# Substitutions in a minibinder against a DUF4440 domain-containing protein

A tryptophan on a loop of the target, with a tyrosine nearby, gave this site its aromatic character. The target was a DUF4440 domain-containing protein from Burkholderiales, and the binder had 85 residues. All structures and outcomes here came from computation, not from experiments.

Target sequence: MPRPLNEQQAIHALYSRMHRAMVASDTRTLASMLTDDFCLVHMTGYDQPRSEWLAHIESGQMRYHNSVEEDVVVKVDGNKATLRGRNRVNADIWGARGIWPLQLDIDLTLHDGQWLMSGARASTY

Starting binder: GIELEVTTSEKPFNPKLVAMYLLVVEAEFEGYEVEAKIIVIVDGKEHVFPFDDEGIKKARELAKELAKKGKKVTVPVKARIRPKQ

Computed backbone of the complex, before any changes:
């Protein structure tokens, strides 16, 4: 059977789990969701590699205190998908402390029956 | 008031620039008086853009194009944050 609406629900759940792992500083769970070449592109164009993002969460240089989901849009196209997620995030990010409306535009690919995040772009909304 | 400056290049890979962006966004939301700009300097000439999503994009595109042509490019970002009077 083809993958129907359940793929959108699975990808949305993955996004929710990603935010919970960020808040918990659970880098092992985060790593399990990402391709090896995942990068997080920040609003200034700073291209943060997977290994640096995870290391900075472990060190507390990027500390997420809580996250409240406001909107999620998922689009699935075969073995690829995109997600736009909007959360209010309370965080300490490289010395900036605050609550920001964080938008993540996430690319996903299906690998051996598992959706993995292949890249993300951060902005504020 | 508080004055902040970060200098980067055509490759804005400095985490301090991200932190500065977030501080400016928060200050504007809290009602502080904020002046923030991103500047591309090449051959002694300044090209000034607002320090927001569109201005950063334009500054990066210009800096990359000039660096591709072999120019030495610097990209200071300056912000002034003052309490309301």
């Amino acid at each position: 059977m083809p993958r129907p609406l359940n793929e959108q629900q699975a990808i949305h759940a993955l996004y929710s789990r990603m935010h919970r792992a960020m808040v918990a500083s659970d880098t092992r769970t985060l790593a399990s969701m990402l391709t090896d070449d995942f990068c997080l592109v920040h609003m200034t164009g700073y291209d943060q590699p997977r290994s640096e993002w995870l290391a900075h969460i472990e060190s507390g240089q990027m500390r997420y205190h809580n996250s409240v989901e406001e909107d999620v849009v998922v689009k699935v196209d075969g073995n690829k998908a995109t997600l736009r997620g909007r959360n209010r995030v309370n965080a300490d990010i490289w010395g900036a402390r605050g609550i920001w409306p964080l938008q993540l535009d996430i690319d996903l690919t299906l690998h051996d029956g598992q959706w993995l995040m292949s890249g993300a772009r951060a902005s504020t909304y | 008031g508080i004055e902040l400056e970060v200098t980067t290049s055509e490759k804005p890979f400095n985490p301090k620039l991200v932190a500065m962006y977030l501080l400016v966004v928060e200050a504007e939301f809290e009602g502080y008086e904020v002046e923030a700009k991103i500047i591309v300097i090449v051959d002694g000439k300044e090209h000034v853009f607002p320090f927001d999503d569109e201005g950063i994009k334009k500054a990066r595109e210009l800096a990359k194009e000039l660096a591709k042509k072999g120019k030495k490019v610097t990209v200071p970002v300056k912000a002034r944050i003052r309490p309301k009077q």

The binder's first helix lay against the target's Trp94, Tyr46, Thr44 and Trp100, while its second helix reached Thr44 and Gly45. Each step was made on the best design so far and compared with it. Substituted residues always belong to the binder, and their contact partners to the target.

## Step 1: proline 15 to glutamine

Pro15, in the first helix, rested against Tyr46 and Trp94. The calculation favored the substitution, and it was kept. Glutamine retained both contacts and added a hydrogen bond to Glu52, probably the source of the gain, since proline has no donor.

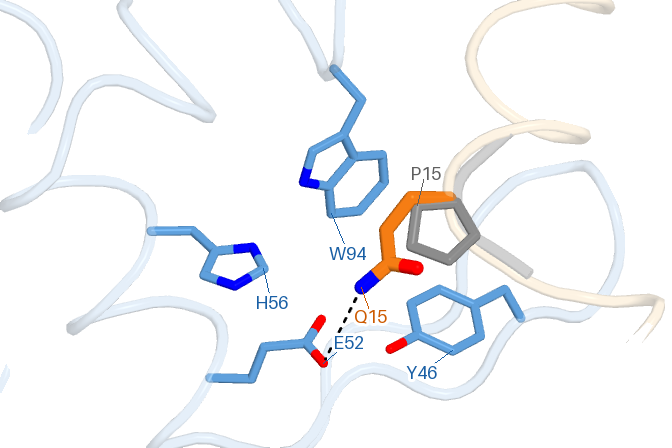
Proline 15 to glutamine near Tyr46, Glu52 and Trp94, with the old side chain gray, the new one orange and target residues blue. Throughout, dashed lines are the polar contacts of just the one model drawn; the description keeps to bonds found in a majority of the models.

## Step 2: asparagine 14 and glutamine 15 to phenylalanine

Asn14 grazed Tyr46, and Gln15 met Tyr46, Trp94 and Glu52. The pair was predicted to be very harmful. No reliable placement emerged; two bulky rings may have crowded the site, and phenylalanine cannot hydrogen-bond to Glu52.

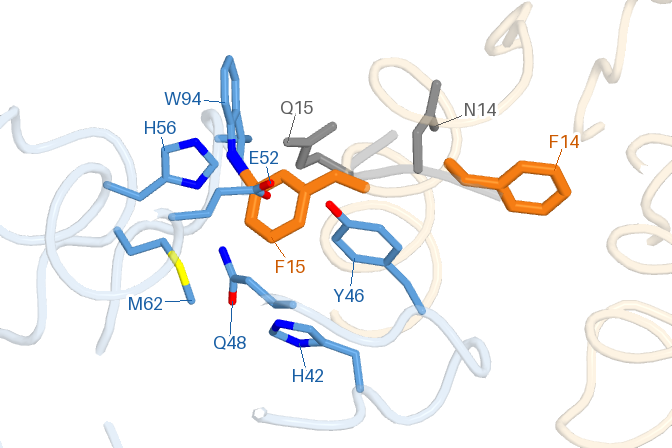
Phenylalanines at 14 and 15 near Tyr46, Glu52 and Trp94.

## Step 3: valine 18 to leucine

Val18 nestled among His42, Thr44, Tyr46 and Trp94. Leucine was strongly disfavored by the calculation, which could not place the binder confidently. One extra carbon and different branching apparently overfilled a snug space.

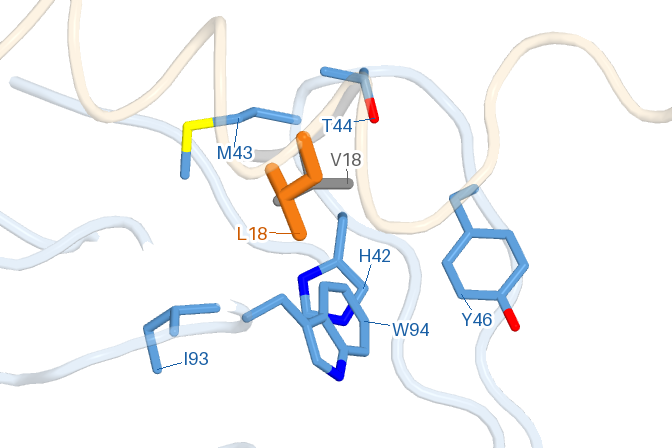
Valine 18 to leucine among His42, Thr44, Tyr46 and Trp94.

## Step 4: leucine 22 to valine

Leu22 lay against Ile93 and Trp100, with a backbone hydrogen bond to the latter. Valine was predicted to be very harmful. It touched Ala96 and Trp100 but lost Ile93 and the hydrogen bond, suggesting that leucine's shape seated the helix here.

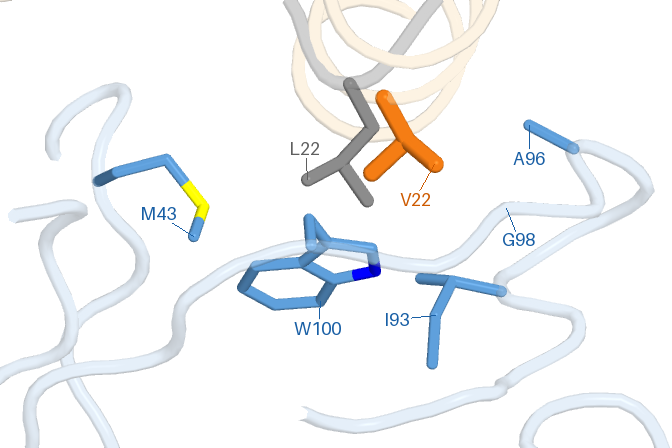
Leucine 22 to valine near Ile93, Ala96 and Trp100.

## Step 5: phenylalanine 13 to leucine, alanine 19 to tyrosine

Phe13 brushed Thr44 and Tyr46, while Ala19 sat against Trp94. The calculation heavily disfavored the pair and left the pose uncertain. Tyrosine may not fit where a methyl group had, though neither substitution was tested alone.

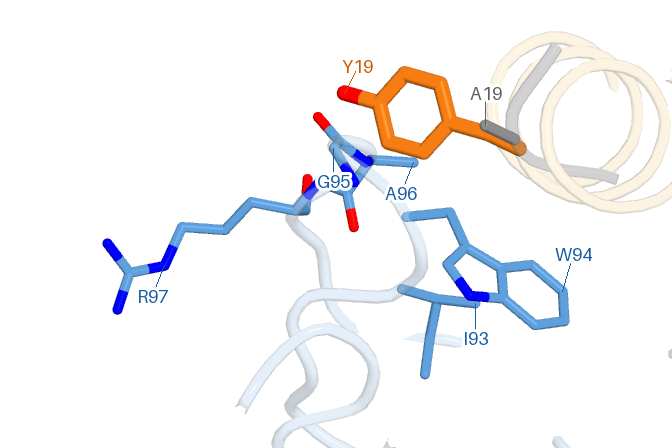
Alanine 19 to tyrosine near Trp94, with the variant laid onto the earlier pose.

## Step 6: leucine 17 to tyrosine, leucine 22 to valine

Leu17 touched Thr44, and Leu22 met Ile93 and Trp100. Great harm was predicted, with no dependable pose. Valine 22 had already been costly alone, so this revealed little about the tyrosine.

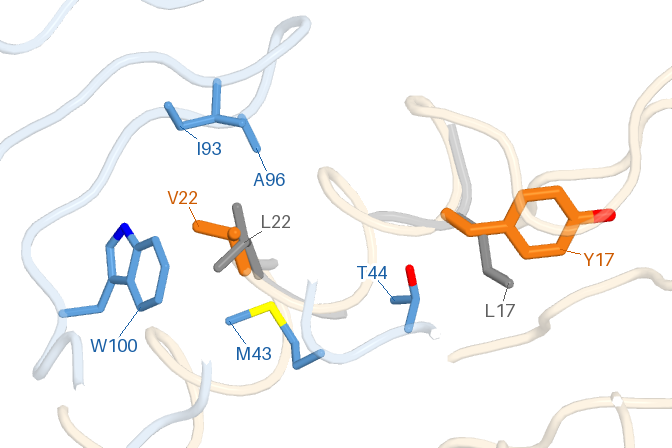
Tyrosine 17 and valine 22 near Thr44, Ile93 and Trp100.

## Step 7: valine 18 to histidine

Val18 filled the space between His42, Thr44, Tyr46 and Trp94. Histidine was strongly disfavored, and the binder found no convincing position. Like leucine, it is larger than valine, which pointed to size as the problem.

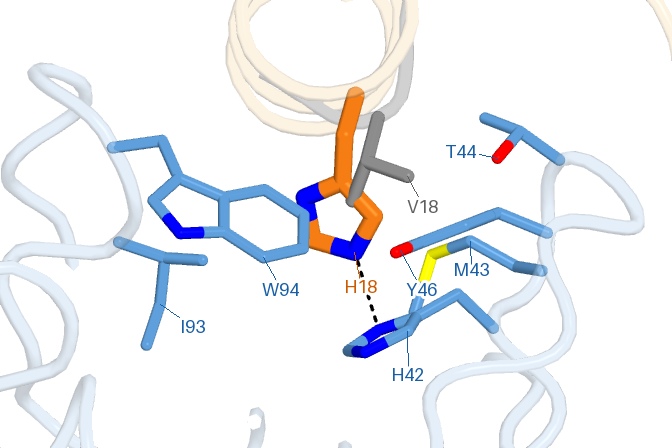
Valine 18 to histidine among His42, Thr44, Tyr46 and Trp94.

## Step 8: isoleucine 56 to leucine, arginine 60 to asparagine

In the second helix, Ile56 touched Thr44 and Arg60 hydrogen-bonded to Gly45's backbone. The pair was predicted to be very harmful. Leucine kept its contact, but the short asparagine lost the bond, perhaps loosening the binder: its Gln15 and Val18 also left Tyr46.

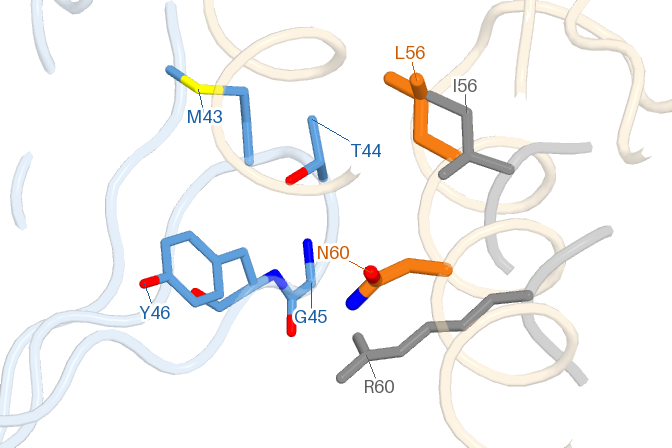
Leucine 56 and asparagine 60 near Thr44, Gly45 and Tyr46.

## Step 9: leucine 23 to tyrosine, valine 25 to histidine

Leu23 contacted Ala96, and Val25 contacted Trp100. The pair was predicted to be harmless but no real improvement, and was not kept. Tyrosine only skimmed Ala96 and histidine reached Thr124 instead, suggesting spare room at this edge.

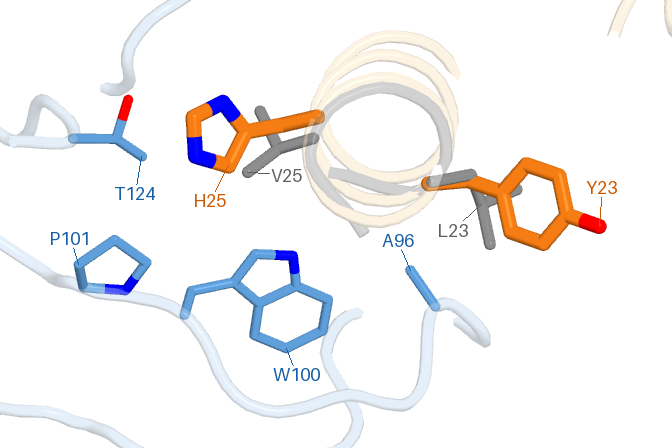
Tyrosine 23 and histidine 25 near Ala96, Trp100 and Thr124.

## Step 10: valine 25 to alanine, glutamate 26 to aspartate

Val25 leaned on Trp100, and Glu26 grazed Gly98, Ile99 and Trp100. The calculation strongly disfavored this shortening. Alanine made no lasting contact, aspartate only faint ones, and the pose shifted, parting the binder's Gln15 from Tyr46 and Glu52. Lost support at this end may have unsettled the whole helix.

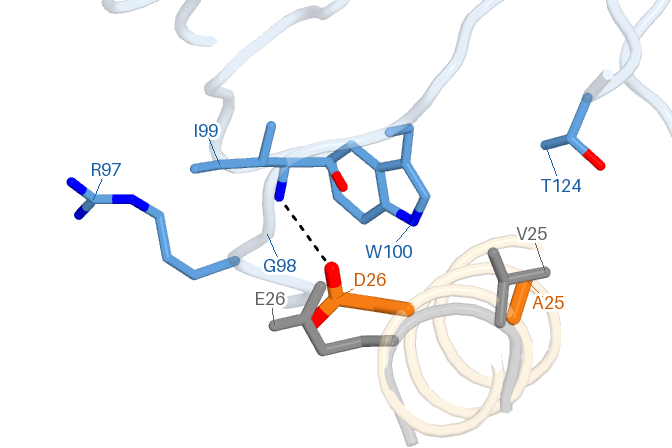
Alanine 25 and aspartate 26 near Gly98, Ile99 and Trp100.

## Step 11: valine 18 and arginine 60 to tyrosine

Val18 sat among His42, Thr44, Tyr46 and Trp94, and Arg60 bonded to Gly45. These substitutions were predicted to be harmful. The binder moved: Tyr18 met Met43, Trp94 and Trp100, Tyr60 met Thr44, and Gln15 lost Glu52. The ring at 18 probably could not fit valine's space.

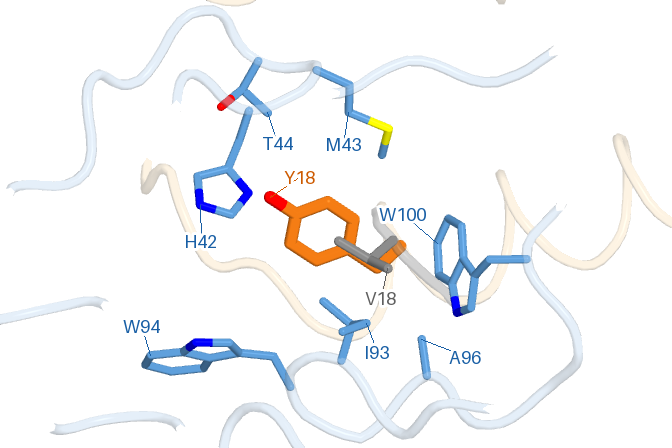
Valine 18 to tyrosine near Met43, Trp94 and Trp100, with the old binder laid onto the new pose.

## Step 12: glutamate 26 to glutamine, phenylalanine 29 to arginine

Glu26 only brushed Gly98 to Trp100, and Phe29 had no stable partner. The pair was predicted to be helpful and was carried forward. Glutamine hydrogen-bonded to Arg97's backbone and arginine lay against Pro101. Either could have helped by extending the interface along the first helix.

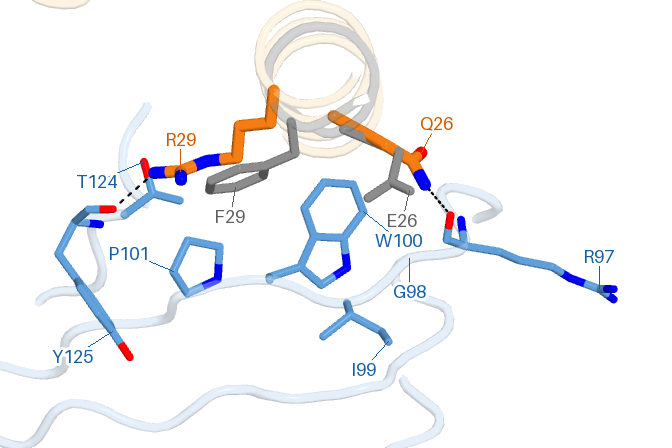
Glutamine 26 and arginine 29 near Arg97, Pro101 and Tyr125.

## Step 13: glutamine 15 to phenylalanine, alanine 19 to glycine

Gln15 now hydrogen-bonded to both Tyr46 and Glu52 and, like Ala19, touched Trp94. The calculation sharply disfavored the pair and gave no trustworthy pose. Phenylalanine cannot make those bonds, and glycine tends to weaken helices; either could be responsible.

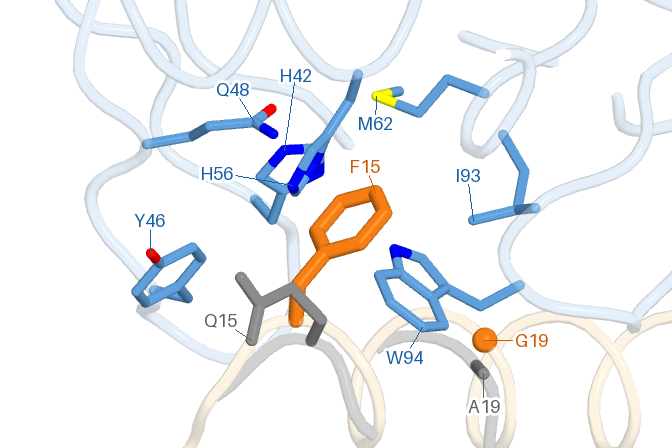
Phenylalanine 15 and glycine 19 near Tyr46 and Trp94.

## Step 14: leucine 22 to valine, leucine 23 to arginine

Leu22 contacted Met43, Ile93, Ala96 and Trp100, and Leu23 touched Ala96. The prediction was again one of great harm. Arginine gained a hydrogen bond to Gly95's backbone, but valine lost Met43 and Ile93, which probably mattered more given step 4.

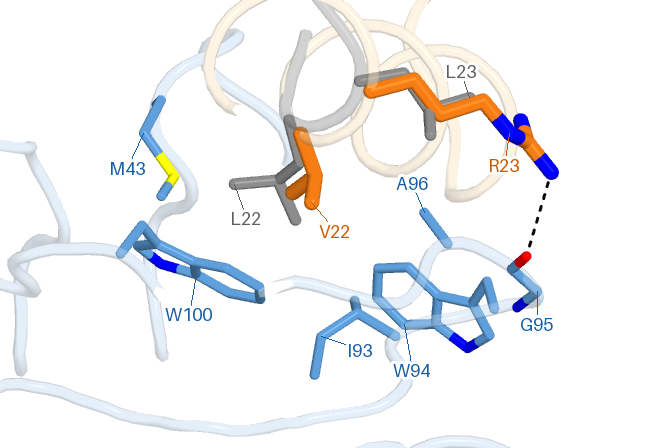
Valine 22 and arginine 23 near Ile93, Gly95, Ala96 and Trp100.

## Step 15: alanine 63 to valine, proline 76 to isoleucine

Neither Ala63, in the second helix, nor Pro76, in the fourth strand, steadily touched the target. The calculation strongly favored the pair, which joined the best design so far. The new residues had no steady partners either, so contacts did not explain the gain. Firmer packing within the binder is one possibility.

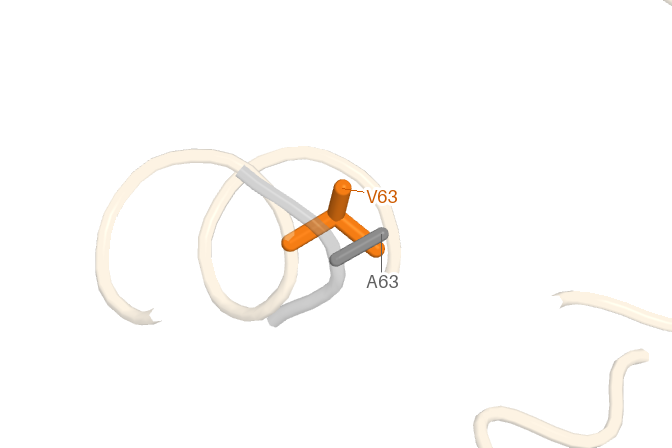
Alanine 63 to valine, with no target residue close enough to draw.

## Step 16: leucine 17 and alanine 19 to valine

Leu17 rested on Thr44 and Ala19 on Trp94. The valines were predicted to be harmful. Both contacts survived, but the binder's Asn14 left Tyr46 and its Arg29 approached the target's like-charged Arg88. Valine's branching near the backbone may have suited this helix poorly.

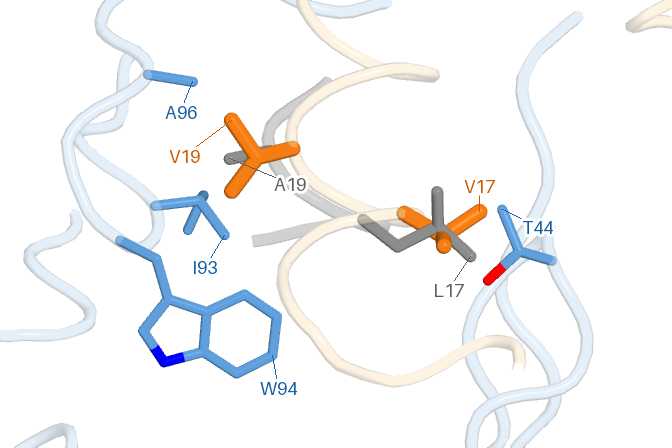
Valines at 17 and 19 near Thr44 and Trp94.

## Step 17: leucine 17 to isoleucine, leucine 22 to phenylalanine

Leu17 touched Thr44, while Leu22 met Ile93, Ala96 and Trp100. This pair was heavily disfavored. Isoleucine kept Thr44, but phenylalanine traded Ala96 for Met43, and the hydrogen bonds from the binder's positions 22 and 60 vanished. Position 22 seemed to need leucine's shape, although isoleucine may have contributed.

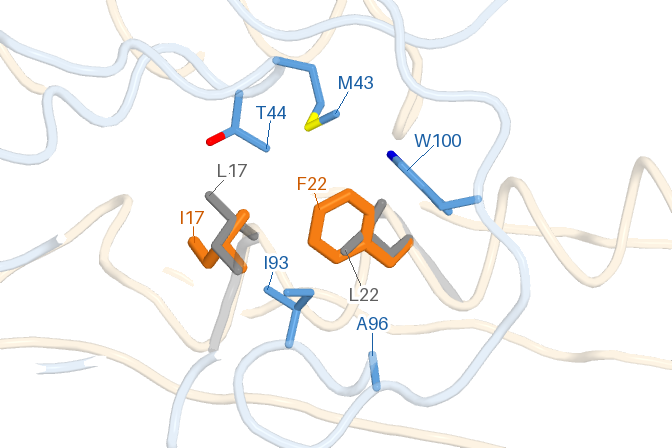
Isoleucine 17 and phenylalanine 22 near Met43, Thr44, Ile93 and Trp100.

## Step 18: glutamine 15 and isoleucine 56 to glutamate

Gln15 bonded to Tyr46 and Glu52, and Ile56 touched Thr44. The two acids were predicted to be very harmful. Glu56 still met Thr44, but Glu15 retained only Trp94, and the binder's Arg60 lost its bond to Gly45. Repulsion from the target's Glu52 was a plausible cause.

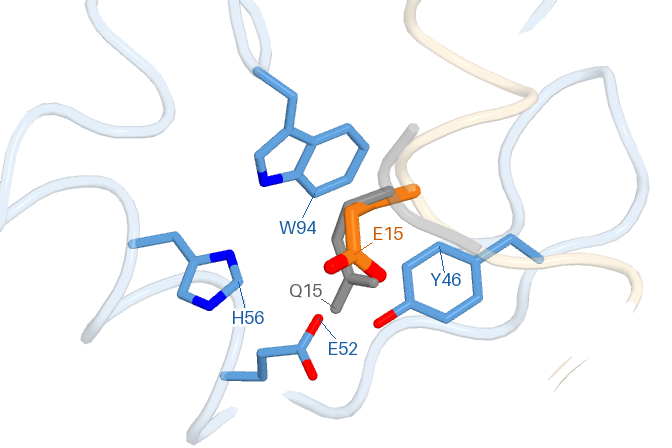
Glutamine 15 to glutamate near Tyr46, Glu52 and Trp94.

## Step 19: arginine 29 to phenylalanine

Arg29 lay against Pro101 and hydrogen-bonded to Tyr125's backbone. Restoring phenylalanine was disfavored by the calculation. The ring reached Pro101 but could not form the bond, and the binder's Gln15 lost its bond to Tyr46. Arginine thus mattered in its own right, probably through its polar tip.

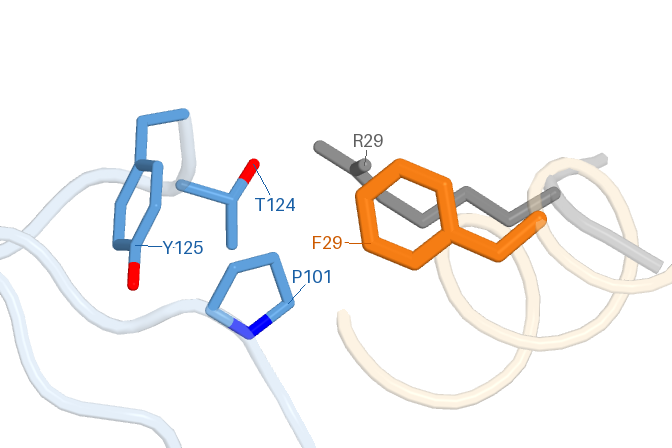
Arginine 29 to phenylalanine near Pro101 and Tyr125.

## The best design

The overall best came from step 15 and carried Gln15, Gln26, Arg29, Val63 and Ile76. It was strongly favored over the start, with a confidently predicted interface.

Final binder: GIELEVTTSEKPFNQKLVAMYLLVVQAEREGYEVEAKIIVIVDGKEHVFPFDDEGIKKARELVKELAKKGKKVTVIVKARIRPKQ

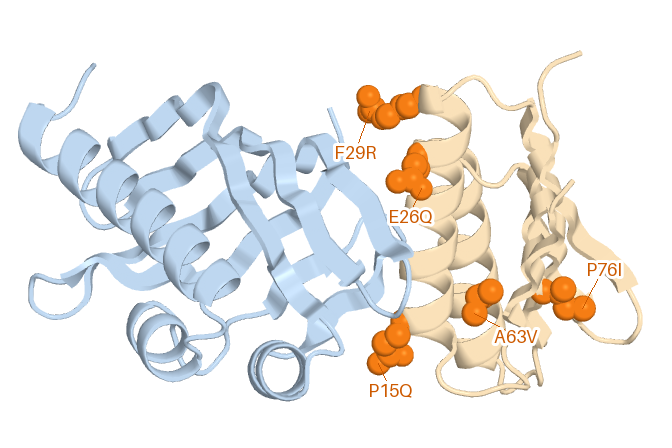
The final complex, with the target pale blue, the binder pale orange and side chains differing from the start as orange spheres.

## What this target wants

The predictions favored a closely fitted nonpolar center on the binder's first helix: valine at 18 among the target's His42, Thr44, Tyr46 and Trp94, and leucine at 22 against Ile93, Ala96 and Trp100. Leu17, Ala19, Tyr21 and Ile56 supplied neighboring contacts.

Around that center they favored long hydrogen-bonding side chains: glutamine at 15 for the target's Tyr46 and Glu52, and arginines at 29 and 60 and glutamine at 26 for its backbone. Away from the interface, Val63 and Ile76 were favored together.

Larger residues at 18 and valine at 22 were the clearest things to avoid. On evidence from paired substitutions only, the predictions also discouraged phenylalanine or glutamate at 15, phenylalanine at 22, shortening 25 and 26 together, and replacing Ala19 or Arg60.